# Reading a nanobody interface, replacement by replacement

The target is a DUF302 domain-containing protein from Gemella; the sequence shown may be only one domain of it. The binder is a nanobody, a single antibody domain that reaches its target mainly through three loops, CDR1, CDR2 and CDR3. Both chains are numbered sequentially from their first residue.

Target: MEKYLINDEFVNVKSRIEEYLEKNNIHQFLNINQGEYAKNVDLELEDIQYVIFGNPKVGTLLMQDDLYLSFNLPLKLLLIKREDKTEVLYEKPTSWLKEDHSDRIKEILPKMDNLYLDIIKHLEA

Starting binder: EVQLVESGGGLVQPGGSLRLSCAASGVTGSIYMMGWFRQAPGKGREFVATHTRRNNLDRTNYADSVKGRFTISRDNAGNSVYLQMNSLRAEDTAVYYCLFDLDRDGDYFLGDTYWGQGTQVTVSS

Predicted starting complex, target first:
């Protein structure tokens, strides 16, 4: 699990990720706000948000080669509010690699790792 | 015609160091990613490290098994990539393959990937 502490407010980090995804034509499938769900049951929780994103064409090609990658896809970032900063977490797609995976999976998953690193670099700018 | 030439493999004692080199020639576009995979006897290819360059920003990514021991770097022209391997272990014994991807217009994941022929690294007493 990769974890980065971004020196920016939760709401700003969320917006900057959405902007990055839009600028790069990366589809945002869903947002899940755990803090909002906690409020709905009268419990307190820090703001925690999943940003779920990807490219349907790429994801489909990967899952054609290994259907069980459907457990790991689509890609996701977890945001956790930390006072005036934001933790950003993800699992490296190359951690999903298996010895018997196709060359296509082996070529694409490192590129997905790099997408996460590009997002983090953008947030740290 | 695109060619990749790896060099620098050899026999080394545990705890020793090696530096691998890979040069790309015949490239007609910008190279986005260069990197290294390895294949141990009887196993499939395993991700080792990548170096990406886009918009004058460089990024590195490492497999967990080599992080802190291996360093990937790339020349200023961007057509050669290097892997400095320190604190080598028996489990690092493998054929190391260089690869690269071109920076394709809008296609972050599905660009053409080119592979080298491999260079043998043997870590043995």
């Amino acid at each position: 699990m990769e974890k980065y502490l971004i020196n920016d407010e939760f709401v700003n980090v969320k917006s900057r990720i959405e902007e990055y995804l839009e600028k790069n034509n990366i589809h945002q499938f869903l947002n899940i706000n755990q803090g909002e769900y906690a409020k709905n049951v009268d419990l307190e929780l820090e703001d925690i948000q999943y940003v779920i994103f990807g490219n349907p064409k790429v994801g489909t090609l990967l899952m054609q080669d290994d259907l069980y990658l459907s457990f790991n896809l689509p890609l996701k970032l977890l945001l956790i509010k930390r006072e005036d900063k934001t933790e950003v977490l993800y699992e490296k797609p190359t951690s999903w690699l298996k010895e018997d995976h196709s060359d296509r999976i082996k070529e694409i998953l490192p590129k997905m790792d790099n997408l996460y690193l590009d997002i983090i670099k953008h947030l740290e700018a | 015609e695109v060619q990749l030439v790896e060099s620098g493999g050899g026999l080394v004692q545990p705890g020793g160091s090696l530096r691998l080199s890979c040069a790309a020639s015949g490239v007609t576009g910008s190279i986005y990613m260069m990197g290294w995979f390895r294949q141990a006897p009887g196993k499939g290819r395993e991700f080792v490290a990548t170096h990406t360059r886009r918009n004058n920003l460089d990024r590195t990514n490492y497999a967990d098994s080599v992080k802190g021991r291996f360093t990937i770097s790339r020349d200023n022209a961007g057509n050669s990539v290097y892997l400095q391997m320190n604190s080598l272990r028996a489990e690092d014994t493998a054929v190391y393959y260089c690869l690269f991807d071109l920076d394709r217009d809008g296609d972050y994941f599905l660009g053409d990937t080119y592979w080298g022929q491999g260079t043998q690294v043997t870590v043995s007493s």

Nothing here is measured in a laboratory: the structures are computed, and each effect is called from how a structure prediction model rates the interface.

The site on the target is mostly helical. It offers a nonpolar patch (Val58, Leu61, Met112, Leu115, Leu117) surrounded by charge: Lys57, Lys92, Lys106, Lys111 and Lys121 on the positive side, Asp103, Glu107 and Asp118 on the negative. In the starting model, the binder's CDR3 places Phe109 and Leu110 on the nonpolar patch, while Asp101 forms a salt bridge with the target's Lys111. CDR2 reaches Asn114, Leu117, Asp118 and Lys121. Framework residues, including Arg45 and Asn61, hold the edges.

Each variant is compared with the running best, and its replacements are carried forward only if it ranks higher.

## Arg59→Lys / Phe109→Met / Leu110→Asp

Can the binder keep its hold with a different cation in CDR2 and two new side chains at the tip of CDR3? Arg59 contacts the target's Leu117, Asp118 and Lys121, with a salt bridge to Asp118. Phe109 lies against Val58, Lys111, Met112 and Leu115, and Leu110 against Lys57, Val58 and Leu61.

Result: the variant is inferior by the score, and the starting design remains the running best. The model gives no placement reliable enough to read new contacts. Putting a charged aspartate where leucine met a largely nonpolar surface is a likely problem, though the three effects cannot be separated.

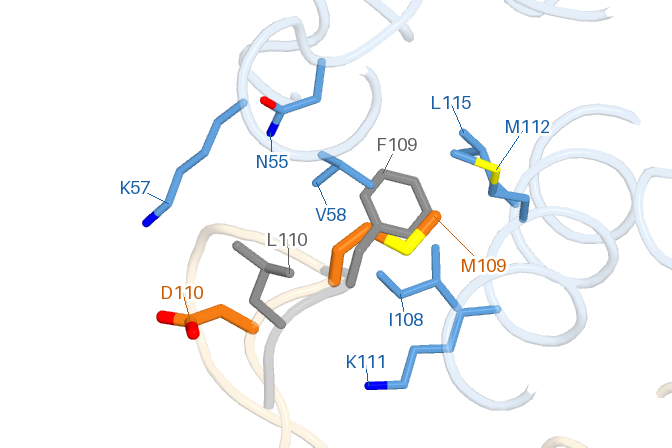
Phe109→Met and Leu110→Asp, with the old side chains gray, the new ones orange, and target residues Asn55, Lys57, Val58, Ile108, Lys111, Met112 and Leu115 blue. Each close-up shows one of several predicted models, with close polar atoms joined by dashes; the discussion ignores those that don't recur across predictions.

## Met33→Thr / Gly111→Tyr

What happens when CDR1 gets a smaller, more polar residue and CDR3 a large aromatic one? Met33 rests on the target's Lys111. The binder's Gly111 makes only slight contact with that same lysine.

Result: this pair is expected to hurt, and the running best is unchanged. Its pose is too uncertain to show what either new side chain does. Threonine offers less nonpolar surface than methionine, and tyrosine needs far more room than glycine; either could contribute.

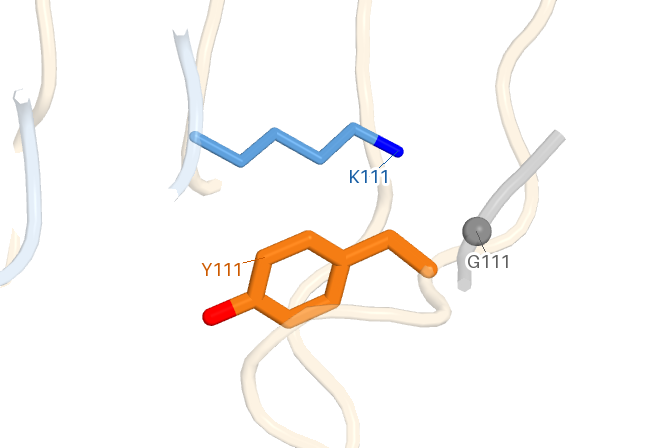
Gly111→Tyr in the binder, beside the target's Lys111.

## Thr50→Ser / Phe109→Ile

Are two conservative-looking swaps tolerated? Thr50, in CDR2, hydrogen-bonds to the target's Asn114. Phe109 still covers Val58, Lys111, Met112 and Leu115, and its backbone hydrogen-bonds to Lys111.

Result: the modelled interaction gets weaker, so neither replacement is kept. Again no trustworthy contacts can be read. Serine retains the hydroxyl of threonine, whereas isoleucine lacks the flat aromatic ring of phenylalanine, which may matter more here.

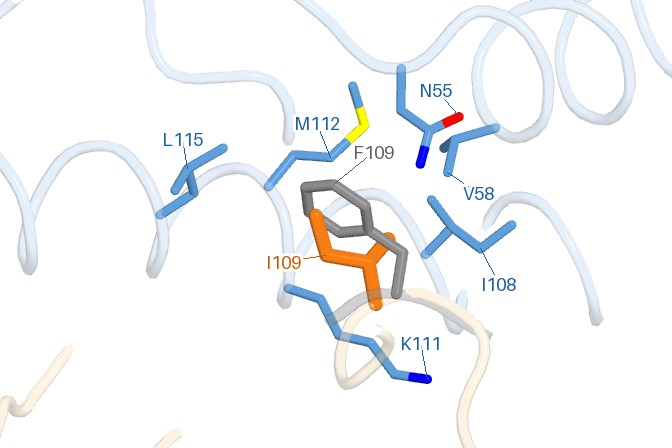
Phe109→Ile, with target residues Asn55, Val58, Ile108, Lys111, Met112 and Leu115.

## Ser30→Arg / Arg59→Val

Does CDR2 need its positive charge at position 59? Arg59 has the salt bridge with Asp118 and also touches Leu117 and Lys121. Ser30, in CDR1, has no lasting contact with the target.

Result: the variant is far superior by the score and becomes the running best. Arg30 still has no lasting contact, while Val59 keeps Leu117 and Lys121 but gives up the salt bridge. Elsewhere, Thr52 gains a hydrogen bond to Asp118 and Thr113 one to Lys111, while Lys43 and Gly44 lose their contacts with Glu99. One plausible reason is that removing a positive charge beside Lys121 eases repulsion; the contribution of Arg30 remains unknown.

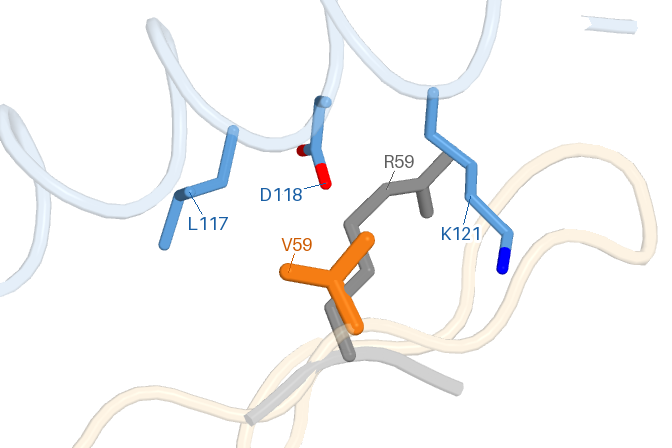
Arg59→Val, with target residues Leu117, Asp118 and Lys121.

## Asp101→Asn / Gly106→Glu / Gly111→Pro

Can CDR3 do without the negative charge of Asp101? That residue forms a salt bridge with the target's Lys111. Gly106 just grazes the target's Asn25, and the binder's Gly111 grazes Lys111.

Result: the trio is expected to hurt, and the running best holds. Asn101 only brushes Lys111, Glu106 has no lasting contact, and Pro111 touches as little as glycine did. Phe109 gains contact with the target's Asn55. Losing the charge pairing with Lys111 is the clearest likely cost, but the two glycine replacements could also contribute.

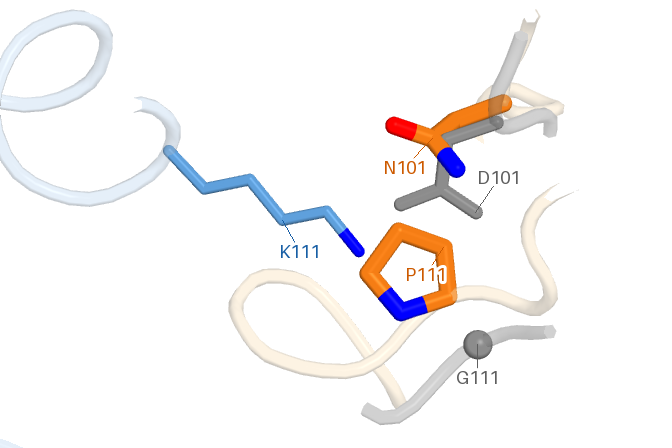
Asp101→Asn and Gly111→Pro, with the target's Lys111.

## Arg53→Ser / Phe109→Leu

Will a branched nonpolar side chain serve in place of the aromatic ring at position 109? Phe109 spans Val58, Lys111, Met112 and Leu115. Arg53, in CDR2, has no lasting contact.

Result: the score places this variant below the running best, which stays. Leu109 keeps Val58, Lys111 and the backbone hydrogen bond to Lys111, but loses Met112 and Leu115. Hydrogen bonds from Tyr32 and Thr52 to Asp118 also disappear. Leucine's smaller nonpolar surface probably covers less of the patch; Ser53 touches nothing steadily.

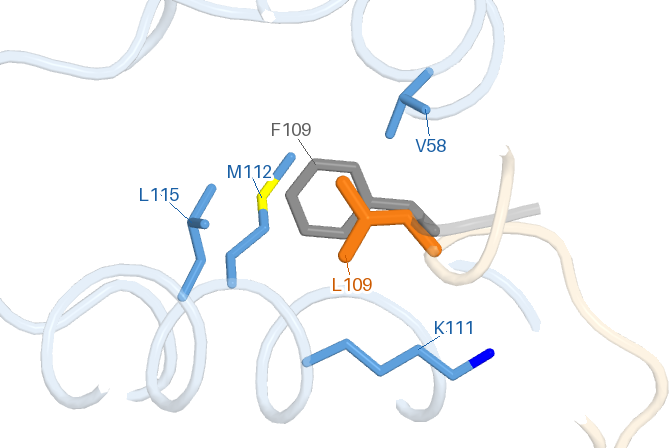
Phe109→Leu, with target residues Val58, Lys111, Met112 and Leu115.

## Thr52→Asn / Val59→Asn

Could two amides suit the CDR2 side of the site? Thr52 sits against Asn114 and hydrogen-bonds to Asp118. Val59 covers Leu117 and Lys121.

Result: the modelled interaction gets stronger, and both asparagines enter the running best. Asn52 touches and hydrogen-bonds to Asn114. Asn59 keeps Leu117 and gains a hydrogen bond to Asp118, while Arg45 gains a backbone hydrogen bond to Lys106. Some hydrogen bonds are lost, including Thr50 to Asn114. Neutral, polar side chains plausibly fit this mixed surface, but the pair is not separated.

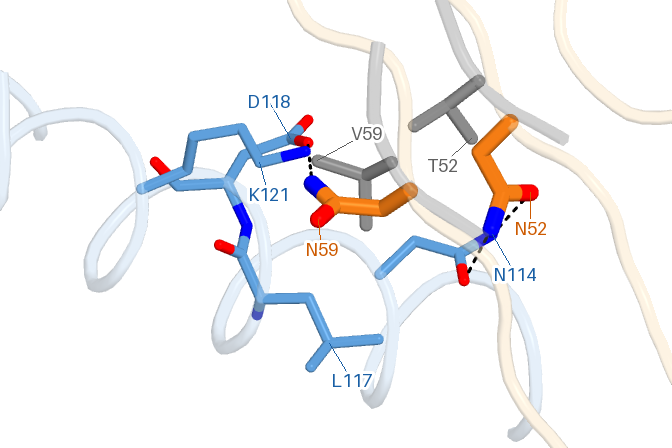
Val59→Asn and Thr52→Asn, with target residues Asn114, Leu117, Asp118 and Lys121.

## Leu57→Ile / Phe109→Leu

How much does the shape of a nonpolar side chain matter in CDR2 and CDR3? Leu57 touches Asp118 and Lys121. Phe109 now reaches the target's Asn55 as well as Val58, Lys111, Met112 and Leu115.

Result: the variant falls far below the running best, which is retained. Ile57 keeps only Lys121. Leu109 keeps Val58 and Lys111, without the backbone hydrogen bond, and Tyr108 loses its contacts with Asn24 and Asp118. Reduced nonpolar coverage at position 109 is a reasonable explanation, with Ile57 a possible contributor.

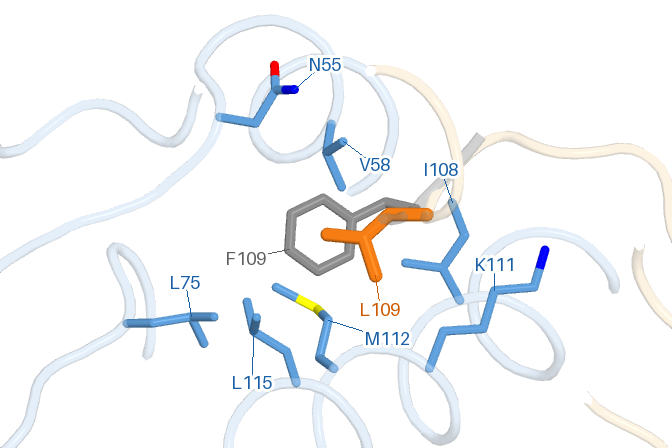
Phe109→Leu, with target residues Asn55, Val58, Leu75, Ile108, Lys111, Met112 and Leu115.

## Asn55→Ser / Gly106→Gln / Tyr108→Asn

Can smaller polar groups replace an asparagine and a tyrosine? The binder's Asn55 hydrogen-bonds to the target's Asn24. Tyr108 hydrogen-bonds to Tyr20 and Asp118 and lies against Asn24, Ile26, Leu115 and Asp118. Gly106 grazes Asn24 and Asn25.

Result: a large predicted loss leaves the running best in place. Ser55 only brushes Tyr20, and neither Gln106 nor Asn108 makes lasting contact. Arg45 gains a salt bridge with Asp103, evidently not enough to compensate. Asparagine has no aromatic ring to fill tyrosine's place, a likely part of the loss.

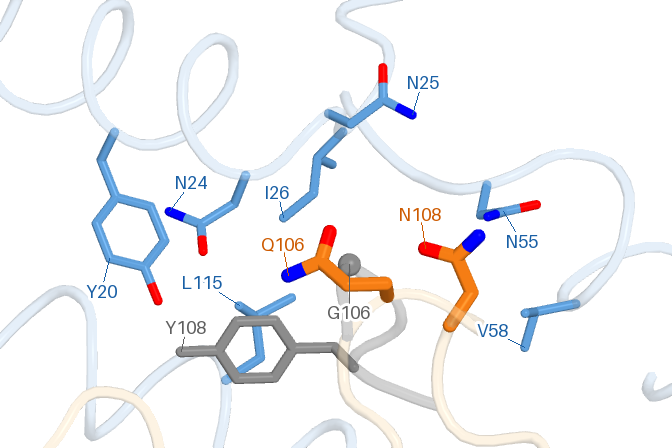
Tyr108→Asn and Gly106→Gln, with target residues Tyr20, Asn24, Asn25, Ile26, Asn55, Val58 and Leu115.

## Leu57→Lys / Thr113→Val

Does a lysine at position 57 find a partner on this charged surface? Leu57 touches Asp118 and Lys121, and Thr113, in CDR3, sits against Glu107.

Result: the pair is expected to hurt badly, and the running best does not change. Lys57 barely meets His122 and forms no salt bridge. Val113 keeps Glu107. Contacts from Asn59 to Leu117 and from Asn61 and Tyr62 to Lys92 vanish. Here the new charge appears to go unpaired while nonpolar contact is lost, though Val113 may also play a part.

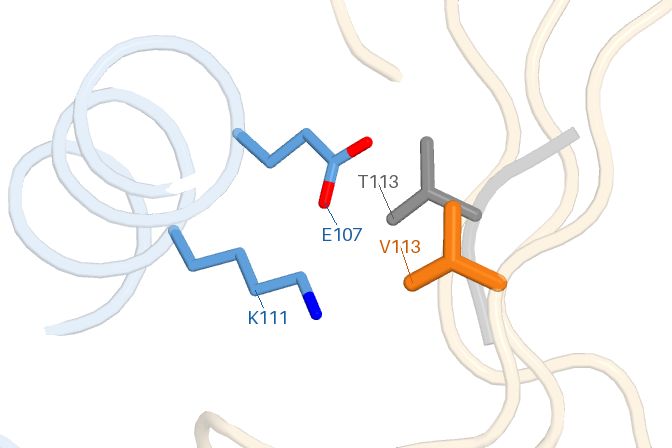
Thr113→Val, with target residues Glu107 and Lys111.

## Asn52→Ser / Asn59→Gln / Leu110→Tyr

Can the running best accept a shorter side chain, a longer amide and a new aromatic ring together? Asn52 touches and hydrogen-bonds to Asn114. Asn59 contacts Leu117 and hydrogen-bonds to Asp118. Leu110 covers Lys57 and Val58.

Result: by the score this variant is inferior, so all three are dropped. Ser52 keeps the hydrogen bond, and Gln59 keeps both contacts. Tyr110, however, leaves Lys57 and Val58 and just meets Lys111. That lost nonpolar contact is the most visible likely cause, not a proven one.

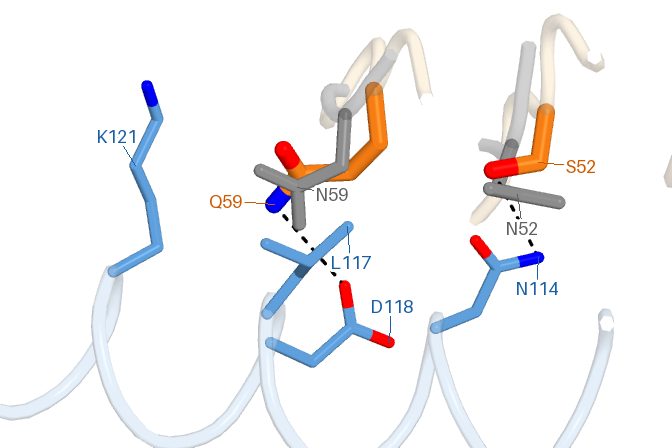
Asn59→Gln and Asn52→Ser, with target residues Asn114, Leu117, Asp118 and Lys121.

## Tyr108→Phe / Thr113→Val

Is the ring at position 108 enough without its hydroxyl? Tyr108 hydrogen-bonds to Tyr20 and Asp118 and touches Asn24, Ile26, Leu115 and Asp118. Thr113 rests on Glu107.

Result: the modelled interaction gets weaker, and the running best survives. Phe108 retains only Leu115, while Val113 still rests on Glu107. Phenylalanine cannot make the hydroxyl's hydrogen bonds, which probably contributes.

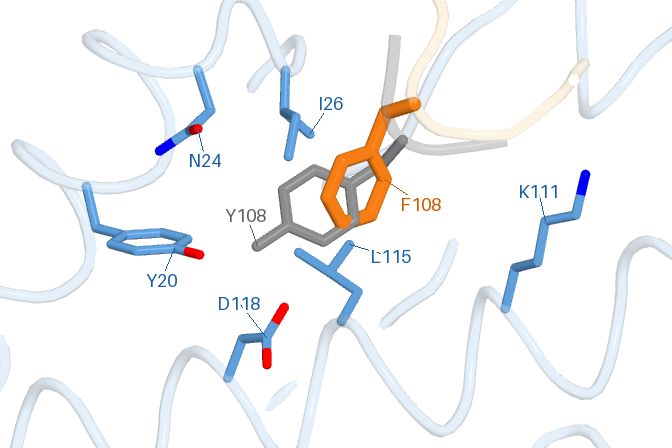
Tyr108→Phe, with target residues Tyr20, Asn24, Ile26, Lys111, Leu115 and Asp118.

## Asn55→Ile / Thr113→Tyr

What if one polar CDR2 residue becomes nonpolar and a CDR3 threonine becomes aromatic? The binder's Asn55 hydrogen-bonds to Asn24, and Thr113 contacts Glu107.

Result: the score drops far below the running best, which is kept. Ile55 has no lasting contact. Tyr113 adds Lys111 to Glu107, and salt bridges appear from Arg45 to Asp103 and Asp64 to Lys92. These gains do not explain the decline; the lost polar contact at position 55 may.

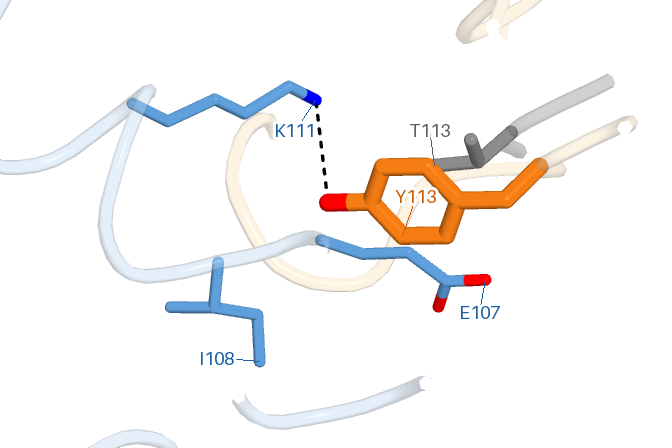
Thr113→Tyr, with target residues Glu107, Ile108 and Lys111.

## Met33→Asp / Asn59→Lys

Do charged residues at these two positions find useful partners? Met33 sits on Lys111. Asn59 contacts Leu117 and hydrogen-bonds to Asp118.

Result: this variant is far inferior, and the running best is untouched. Yet Asp33 hydrogen-bonds to Asn114, and Lys59 forms a salt bridge with Asp118 while touching Leu117 and Lys121. The listed contacts do not account for so large a drop. Placing another positive charge near Lys121 is one possible cost.

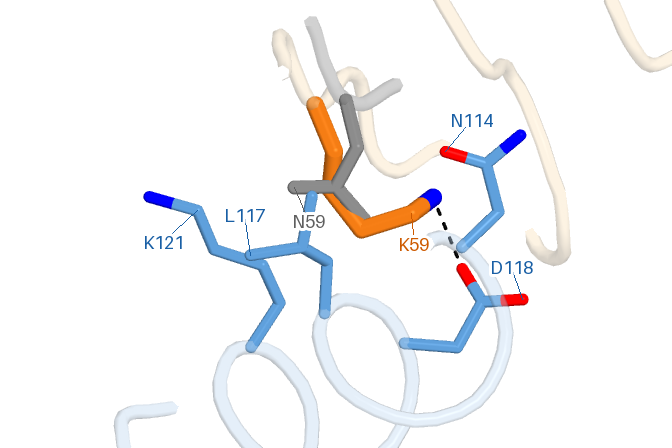
Asn59→Lys, with target residues Asn114, Leu117, Asp118 and Lys121.

## Tyr32→Val / Asn59→Arg / Arg104→Glu

Does arginine fit position 59 now that its surroundings have changed? Asn59 holds Leu117 and Asp118, Tyr32 lies on Lys111, and Arg104 has no lasting contact.

Result: the trio is expected to hurt strongly, so the running best stands. Arg59 recovers the salt bridge with Asp118 and contacts with Leu117 and Lys121. Val32 loses Lys111, and Glu104 still touches nothing steadily. The loss of tyrosine's broad surface at position 32 may contribute, as may the arginine's charge near Lys121.

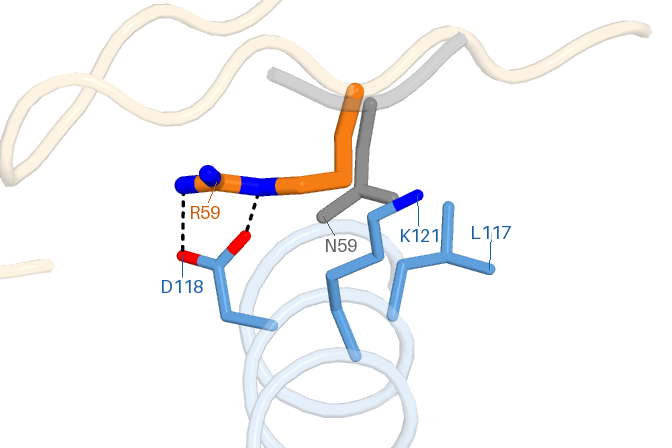
Asn59→Arg, with target residues Leu117, Asp118 and Lys121.

## Arg53→Thr / Arg54→Leu / Leu57→Lys

How does CDR2 respond when two arginines go and a lysine arrives? Arg53 has no lasting contact, Arg54 barely meets Asp118, and Leu57 touches Asp118 and Lys121.

Result: the variant is superior by the score and becomes the running best. Leu54 covers Leu115 and Asp118, while Lys57 forms a salt bridge with Asp118 and keeps Lys121. Thr53 makes no lasting contact. The binder's Asn55 gains a hydrogen bond to Asp118, and Arg45 a salt bridge with Asp103. With Arg54 gone, Lys57 may face less competition for Asp118, though the three replacements are not separated.

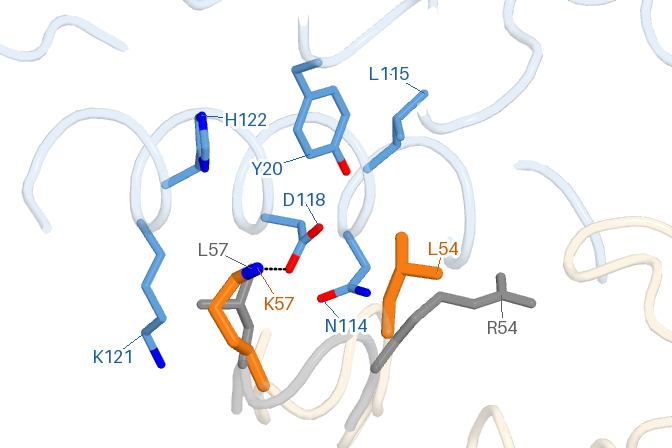
Leu57→Lys and Arg54→Leu, with target residues Tyr20, Asn114, Leu115, Asp118, Lys121 and His122.

## The overall best

The last variant is the overall best, and it ranks far above the start. It carries Ser30→Arg, Thr52→Asn, Arg53→Thr, Arg54→Leu, Leu57→Lys and Arg59→Asn. Its interface is predicted with confidence, but whether it binds is unknown.

Final binder: EVQLVESGGGLVQPGGSLRLSCAASGVTGRIYMMGWFRQAPGKGREFVATHNTLNNKDNTNYADSVKGRFTISRDNAGNSVYLQMNSLRAEDTAVYYCLFDLDRDGDYFLGDTYWGQGTQVTVSS

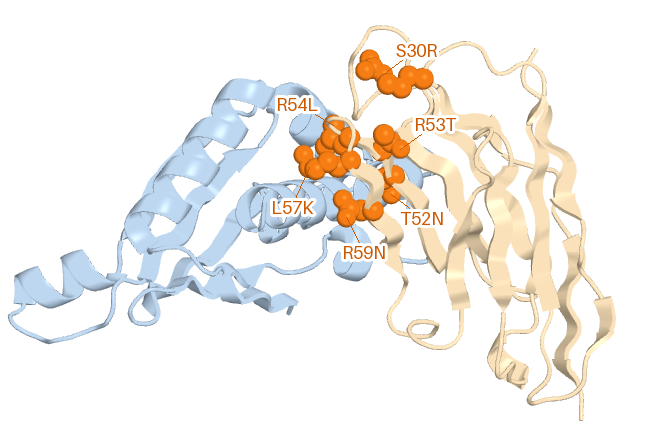
The whole final complex, with the target pale blue, the binder pale orange, and side chains that differ from the start shown as orange spheres.

## What this target wants from a binder

The predictions favor a nonpolar CDR3 tip. Phe109 covers Val58, Met112 and Leu115, and every variant with methionine, isoleucine or leucine there ranks lower. Leu110 suits the neighboring Lys57, Val58 and Leu61; aspartate and tyrosine both appear in losing variants. Because other edits always came along, these preferences are strong hints rather than isolated effects.

Beside that tip, an acid at position 101 can pair with Lys111, and a tyrosine at position 108 offers both a ring and a hydroxyl. Losing either feature coincides with a lower rank.

In CDR2, the predictions favor neutral asparagines at positions 52 and 59, and asparagine retained at 55. At position 59, lysine and arginine rank poorly even when they form a salt bridge with Asp118, so one attractive charge pair is no guarantee. Lysine at position 57 depends on context: it accompanies a large loss beside Arg54, but a gain when Leu54 and Thr53 arrive with it.

At the edges, Met33 and Tyr32 are worth keeping against Lys111, and Arg45 and Asn61 supply polar anchors to Asp103, Lys92 and Asp113, though neither anchor was itself varied. What to avoid is trimming the nonpolar tip, adding positive charge near Lys121 without a clear partner, and judging a design by its count of new contacts alone.